Engineer: The target is holo-[acyl-carrier-protein] synthase from a Chloroflexota bacterium.

Target sequence: MPVVGVDIVEIPRIRAALARHTDGFRRRVYTELEWEQCGRSDASLAGRFASKEAVMKALGVGGMAFRDIEIVRTPSGQPAVRLSGRMLLRAQRLGIRSISVSISHSRAHAVAVAIAERESVRDGAVSE

Starting minibinder: MKKLIKISFDFDPDDINIAEVIKAILKAFSGYKILSIRVVQDPDGRYNIYIKYKDDDDDDDDD

Computed backbone of the complex, before any changes:
Amino acid sequence: MPVVGVDIVEIPRIRAALARHTDGFRRRVYTELEWEQCGRSDASLAGRFASKEAVMKALGVGGMAFRDIEIVRTPSGQPAVRLSGRMLLRAQRLGIRSISVSISHSRAHAVAVAIAERESVRDGAVSE
Amino acid sequence: MKKLIKISFDFDPDDINIAEVIKAILKAFSGYKILSIRVVQDPDGRYNIYIKYKDDDDDDDDD
């Protein structure tokens, strides 16, 4: 059962996809908030795409419901993952309490690491 | 063309299985040739992973 997902994306490929499929690719992949926060930066858009793919891998699924995985910039600047729809249901079925992402990029690539933390079954366990 | 990417983690290091992260990196980078992976911890305990790699289509004879 994967609890870690990693994805790497070529930044120019995201730019090319947006150019070919202006509304289709954008609306299928990015939420309105993500577009507002990242739509002016190919690197940021690629980072969000890689993050969604990394989250899907961590949840053991692929290529679906990209908009159900929303990567938002918090006031501190750190990315946060919000799940909805089918992705939220999948995470609940897997006993996932939280998902965190780290996003990095170079000039040509964006890489994202997603870590899904399972619910501890140690609810009754007491640490000293 | 050798490339380098650094991944800095914001996660609690006690919540990370670094071996599983490395396995996932190897899987994600399967379209590239990984030259090295370095795992370094900051004084705060946070992991930083440095990946040196190159594109498979470089026709390099390293392999």

Analyst: The structures and binding effects discussed here come from a prediction model, so they are presumably fair estimates, but none is measured.

Engineer: The first step makes four swaps in the binder: F9I, V21P, F29I and Y53A. What happens?

Analyst: Predicted affinity falls, and the model cannot place the variant reliably. Originally F9 rests on the target's V113 and I115, V21 on V4, and F29 on I8 and V111, while Y53 hydrogen-bonds to H109. Losing aromatic rings or putting proline in a helix could each do harm. The starting design remains the parent sequence.

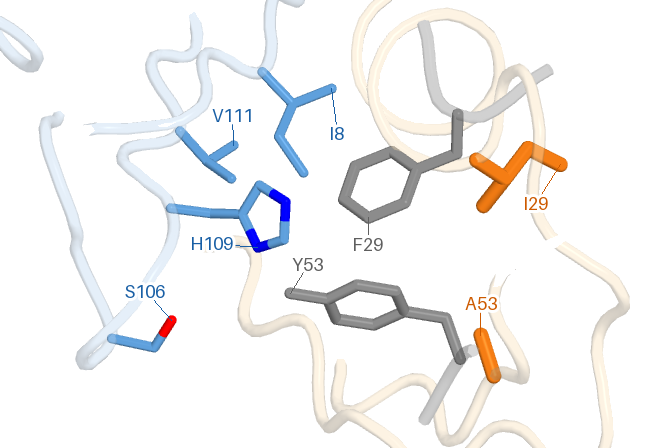
F29I and Y53A, overlaid on the earlier pose near target I8, H109 and V111, with old side chains gray, new ones orange and target residues blue. Each close-up shows one of several predicted models, with close polar atoms joined by dashes; the text counts only contacts that most of the models share.

Engineer: What about L4V with A28I?

Analyst: The pair is predicted to diminish binding, leaving no dependable docked structure. The binder's L4 only grazes target S106, whereas A28, in the helix, lies against target V6. Isoleucine may be too bulky there, though the swaps are not separated. Neither is kept.

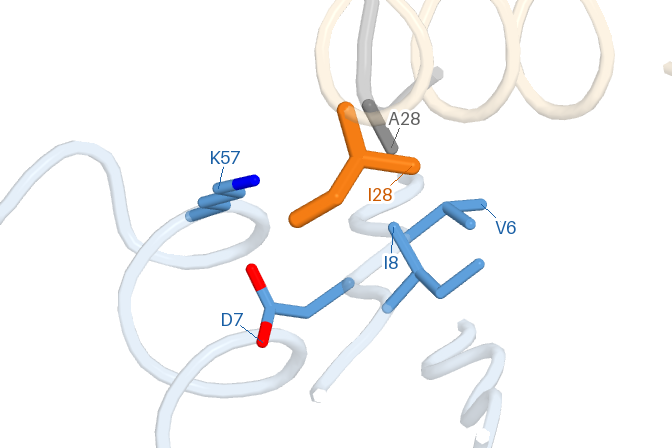
A28I, superimposed on the earlier pose beside target V6, D7 and I8.

Engineer: And I7R with D10K?

Analyst: Predicted affinity drops, and the binding position becomes uncertain. I7, on the binder's first strand, sits on target V111 and V113, while D10 just brushes Q78 and S102. A charge against those valines is the likelier problem. The parent sequence stands.

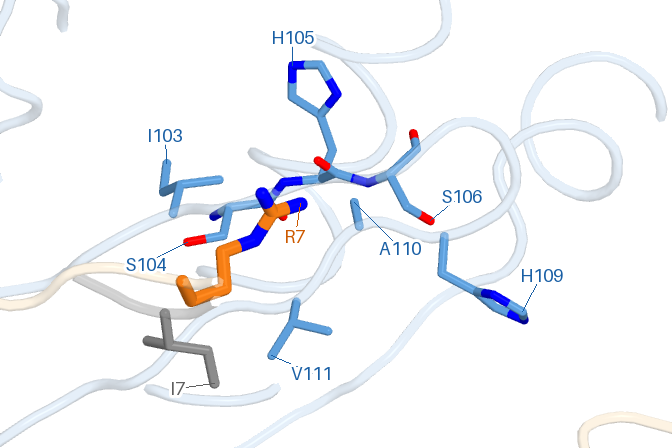
I7R, laid onto the earlier pose near target S104, H105 and V111.

Engineer: What does F29A do alone?

Analyst: It is predicted to diminish binding, again without a trustworthy placement. The phenylalanine reaches from the binder's helix to target I8 and V111. Alanine probably leaves that hydrophobic patch uncovered, so F29 stays.

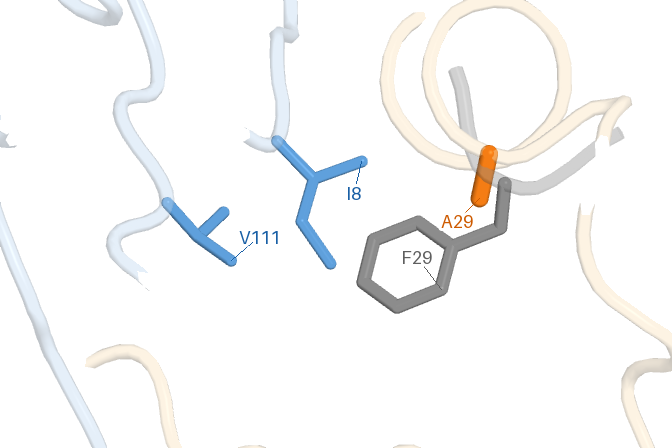
F29A, overlaid on the earlier pose with target I8 and V111.

Engineer: How does F11R fare?

Analyst: Predicted affinity rises. F11, in the loop after the binder's first strand, packs against target S100, V101 and I115. Arginine retains I115, hydrogen-bonds to S100 and forms a salt bridge with E117. Binder F9 also gains S102 and D10 settles against Q78, although I7 loses V111. A long, flexible side chain seems to suit this partly polar spot better than a rigid ring. F11R joins the parent sequence.

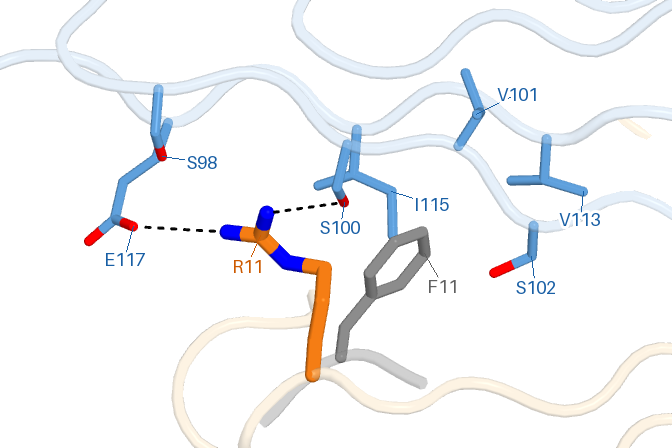
F11R with target S100, V101, I115 and E117.

Engineer: Suppose we combine S8T, D10K, R11F and F29M.

Analyst: Predicted affinity falls sharply, and no convincing complex emerges. In the parent sequence, the backbone of S8 bonds to target S102, D10 touches Q78, R11 pairs with E117, and F29 covers I8 and V111. Undoing the arginine probably costs something, but any of the others could contribute. All are dropped.

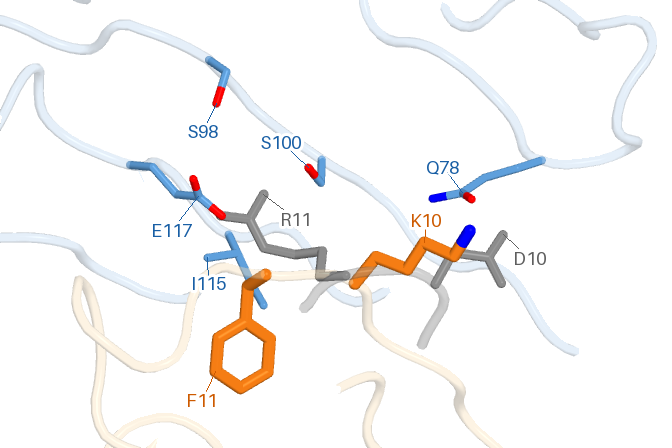
R11F and D10K near target Q78, S100, I115 and E117.

Engineer: What comes of A24E with G31K?

Analyst: These swaps are predicted to boost binding. In the parent sequence, the helix residue A24 touches target V6, and glutamate reaches both V4 and V6, presumably with its nonpolar stem. Loop residue G31 has no steady contact, while lysine skims the oppositely charged target E10. Binder K3 also gains packing on H109. The credit cannot be divided, and both swaps enter the parent sequence.

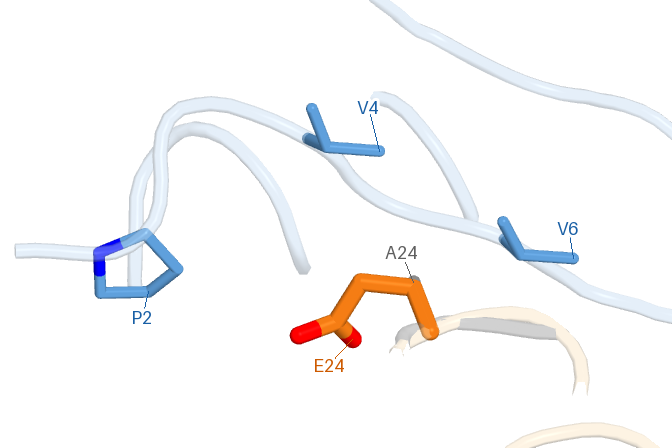
A24E beside target P2, V4 and V6.

Engineer: Next is I5N, S8H, V21L and A28F.

Analyst: Predicted affinity drops steeply, with no reliable docking. The binder's I5 lies against target S104, H105 and V111, and S8 makes the backbone bond to S102. V21 and A28 face target V4 and V6. Asparagine may weaken the hydrophobic packing, and phenylalanine may crowd the helix, but neither is isolated. Nothing carries forward.

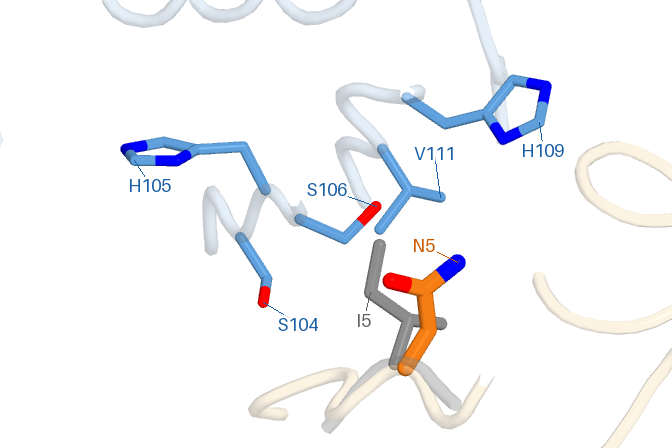
I5N, superimposed on the earlier pose near target S104, H105 and V111.

Engineer: And D15K together with V21A?

Analyst: That pair is predicted to diminish binding greatly. The binder's loop residue D15 sits near the like-charged target E117. Lysine makes a salt bridge there, but comes close to the positive R97. Meanwhile, V21 packs on target V4, and alanine only grazes V4 and V6. Binder Y53 gains a hydrogen bond to S106, and F9 loses S102. The new repulsion or the thinner packing may outweigh the gains, and the parent sequence is unchanged.

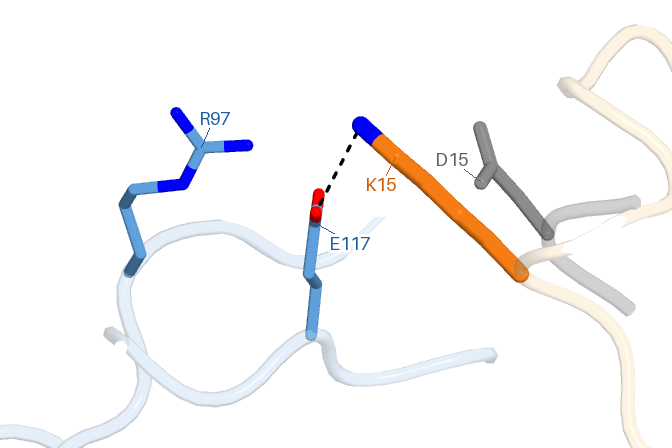
D15K with target R97 and E117.

Engineer: What happens with I5F?

Analyst: There is a large fall in predicted affinity. Phenylalanine keeps the isoleucine's contacts with target S104, H105 and V111 and adds I8, S106, H109 and A110, while binder K3 loses H109. Touching more residues need not mean fitting better, and the ring may crowd this site. I5 is retained.

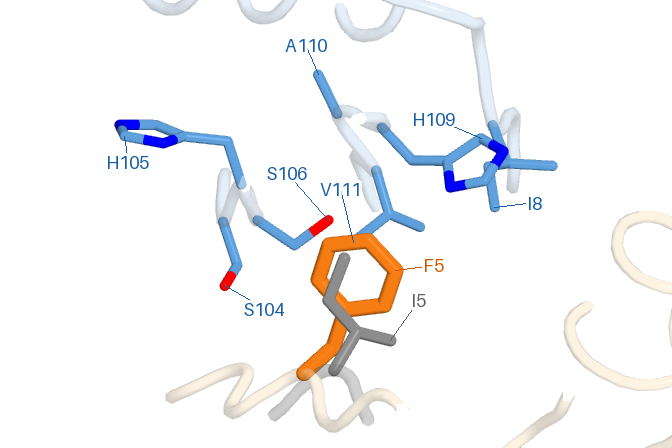
I5F among target I8, S104, H105, S106, H109 and V111.

Engineer: How about E20Y, E24P, A28Q and Y53F?

Analyst: The set is predicted to diminish binding severely, and the model finds no settled arrangement. Binder E20, E24 and A28 line the helix face over target V4 and V6, and Y53 hydrogen-bonds to H109. Proline could distort the helix, and phenylalanine lacks tyrosine's hydroxyl, but the cause is unresolved. None is adopted.

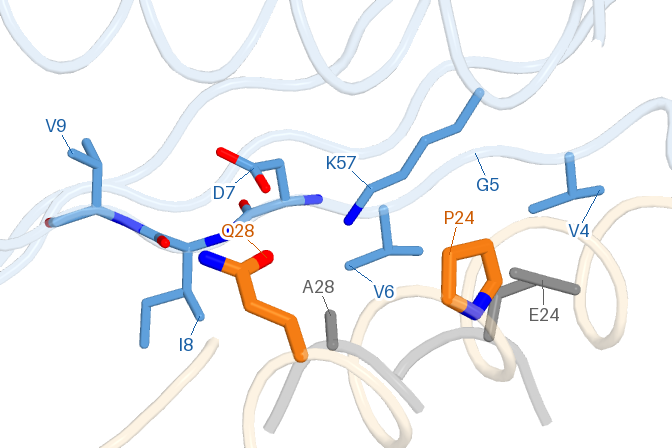
A28Q and E24P, laid onto the earlier pose near target V4, V6 and I8.

Engineer: What do L4M, I7V, F9L and R11M do?

Analyst: Predicted affinity rises. Binder M4 grazes target S106 just as leucine does. The smaller V7 keeps V111 but gives up V113, and L9 keeps V113 but gives up S102 and I115. M11 trades arginine's hydrogen bond and salt bridge for packing on S100, V101, S102 and I115.

Along the binder's strand, I5 now reaches target S106, and backbone hydrogen bonds link S8 to S104 and D10 to S102. Smaller side chains may let the strands pair more closely, though no single swap can take the credit. The salt bridge is apparently dispensable in this setting, and all four swaps join the parent sequence.

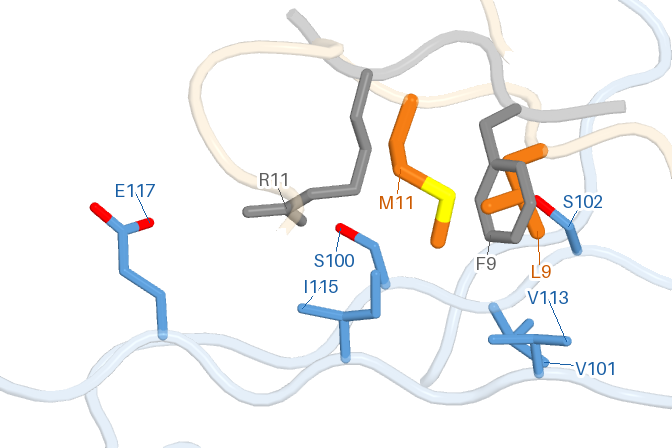
R11M and F9L with target S100, V101, S102, V113 and I115.

Engineer: What about K3R with I5F on that background?

Analyst: Predicted affinity goes down. Binder K3 packs on target H109, whereas arginine only brushes R107, A108 and H109. F5 extends beyond the isoleucine's H105, S106 and V111 to S104, H109 and A110. Binder A28 picks up target D7, but V7 loses V111, which suggests the strand is nudged out of place. Both swaps are left out.

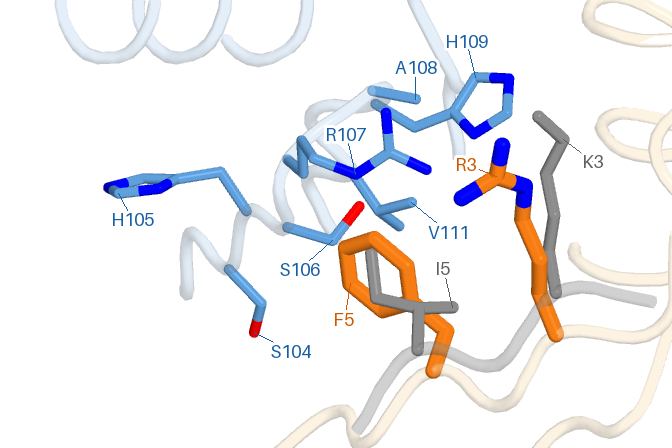
I5F and K3R near target H105, S106, R107, H109 and V111.

Engineer: And I5F without K3R?

Analyst: It too is predicted to diminish binding. The ring makes the same wider contacts, and binder A28 again meets target D7, this time without V7 losing V111. So I5F is enough to cause a predicted loss. The contacts don't show why, though crowding remains plausible. The parent sequence keeps isoleucine.

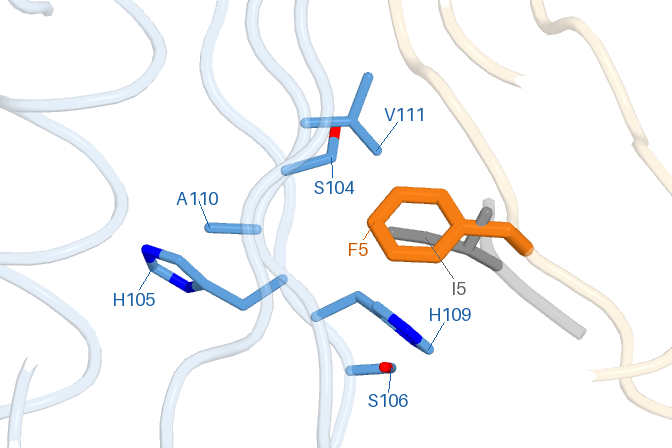
I5F with target S104, H105, S106, H109, A110 and V111.

Engineer: What is the effect of F29M alone?

Analyst: Predicted affinity plunges. The binder's F29 spans target I8 and V111, but methionine touches only I8. Together with the alanine result, this suggests that the patch needs the broad aromatic ring, and a flexible hydrophobic chain is not enough. F29 remains.

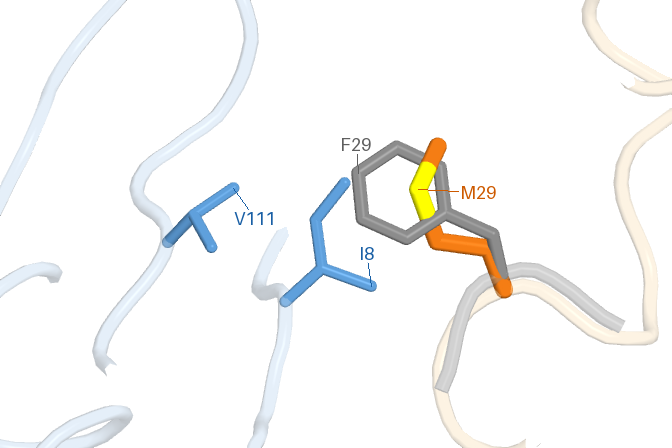
F29M beside target I8 and V111.

Engineer: How do L9Y and D10N turn out?

Analyst: They are predicted to diminish binding substantially. Tyrosine packs on target I115 in place of leucine's V113, and N10 loses the backbone bond to S102, keeping no steady contact. Binder S8 switches its backbone bond from S104 to S102, I5 loses S106, M11 loses S100, and V7 gains V113. The strand appears to shift, perhaps because of the larger ring, though either swap could be responsible. Neither is kept.

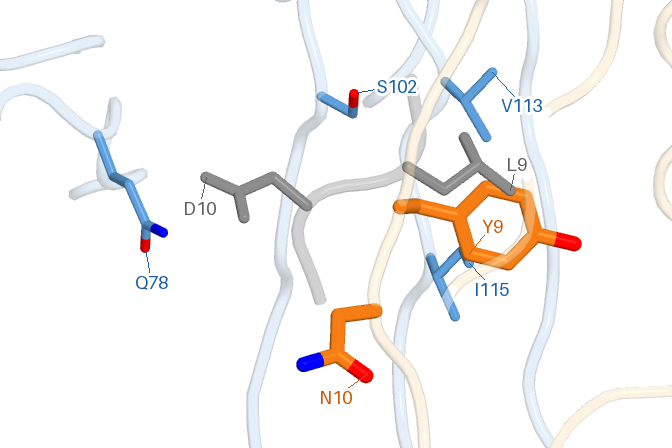
L9Y and D10N near target Q78, S102, V113 and I115.

Engineer: Which design comes out best overall?

Analyst: The parent sequence from step 12, which differs from the start by L4M, I7V, F9L, F11M, A24E and G31K. Its predicted affinity is far higher than the starting design's, and its interface is modelled with confidence.

Final sequence: MKKMIKVSLDMDPDDINIAEVIKEILKAFSKYKILSIRVVQDPDGRYNIYIKYKDDDDDDDDD

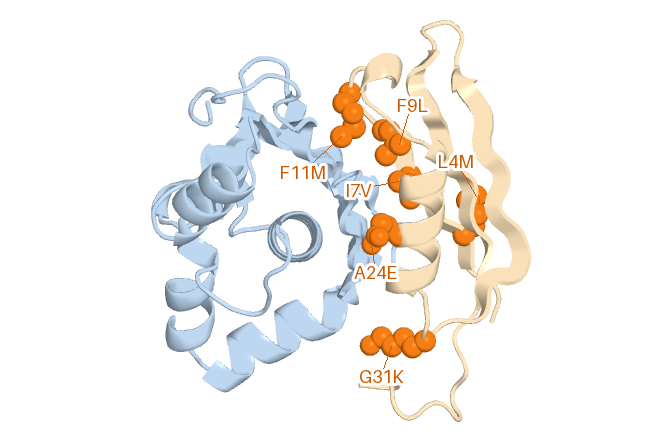
The whole final complex, with the target pale blue, the binder pale orange and side chains that differ from the start as orange spheres.

Engineer: So what does this target want from a binder?

Analyst: The predictions favor a strand that pairs with the target's own, through backbone bonds from binder K6 and S8 to S104 and from D10 to S102. Its inward-facing side chains do best as moderate-sized hydrophobic ones: I5 against H105, S106 and V111, V7 on V111, and L9 on V113. Position 11 seems to suit a long, flexible residue, with methionine covering S100 through S102 and I115.

The binder's helix covers target V4 and V6 using E20, E24, I25 and the small A28. F29 supplies a ring over target I8 and V111, while K3, Y32 and Y53 gather around H109, both tyrosines hydrogen-bonding to it.

The clearest things to avoid are phenylalanine at binder position 5 and alanine or methionine at 29. Combined swaps also cast doubt on a charge at 7, tyrosine at 9, bulk at 28 and proline in the helix. Extra contacts or a new salt bridge do not guarantee higher predicted affinity, and the models favor keeping the strand paired and the hydrophobic patches snugly covered.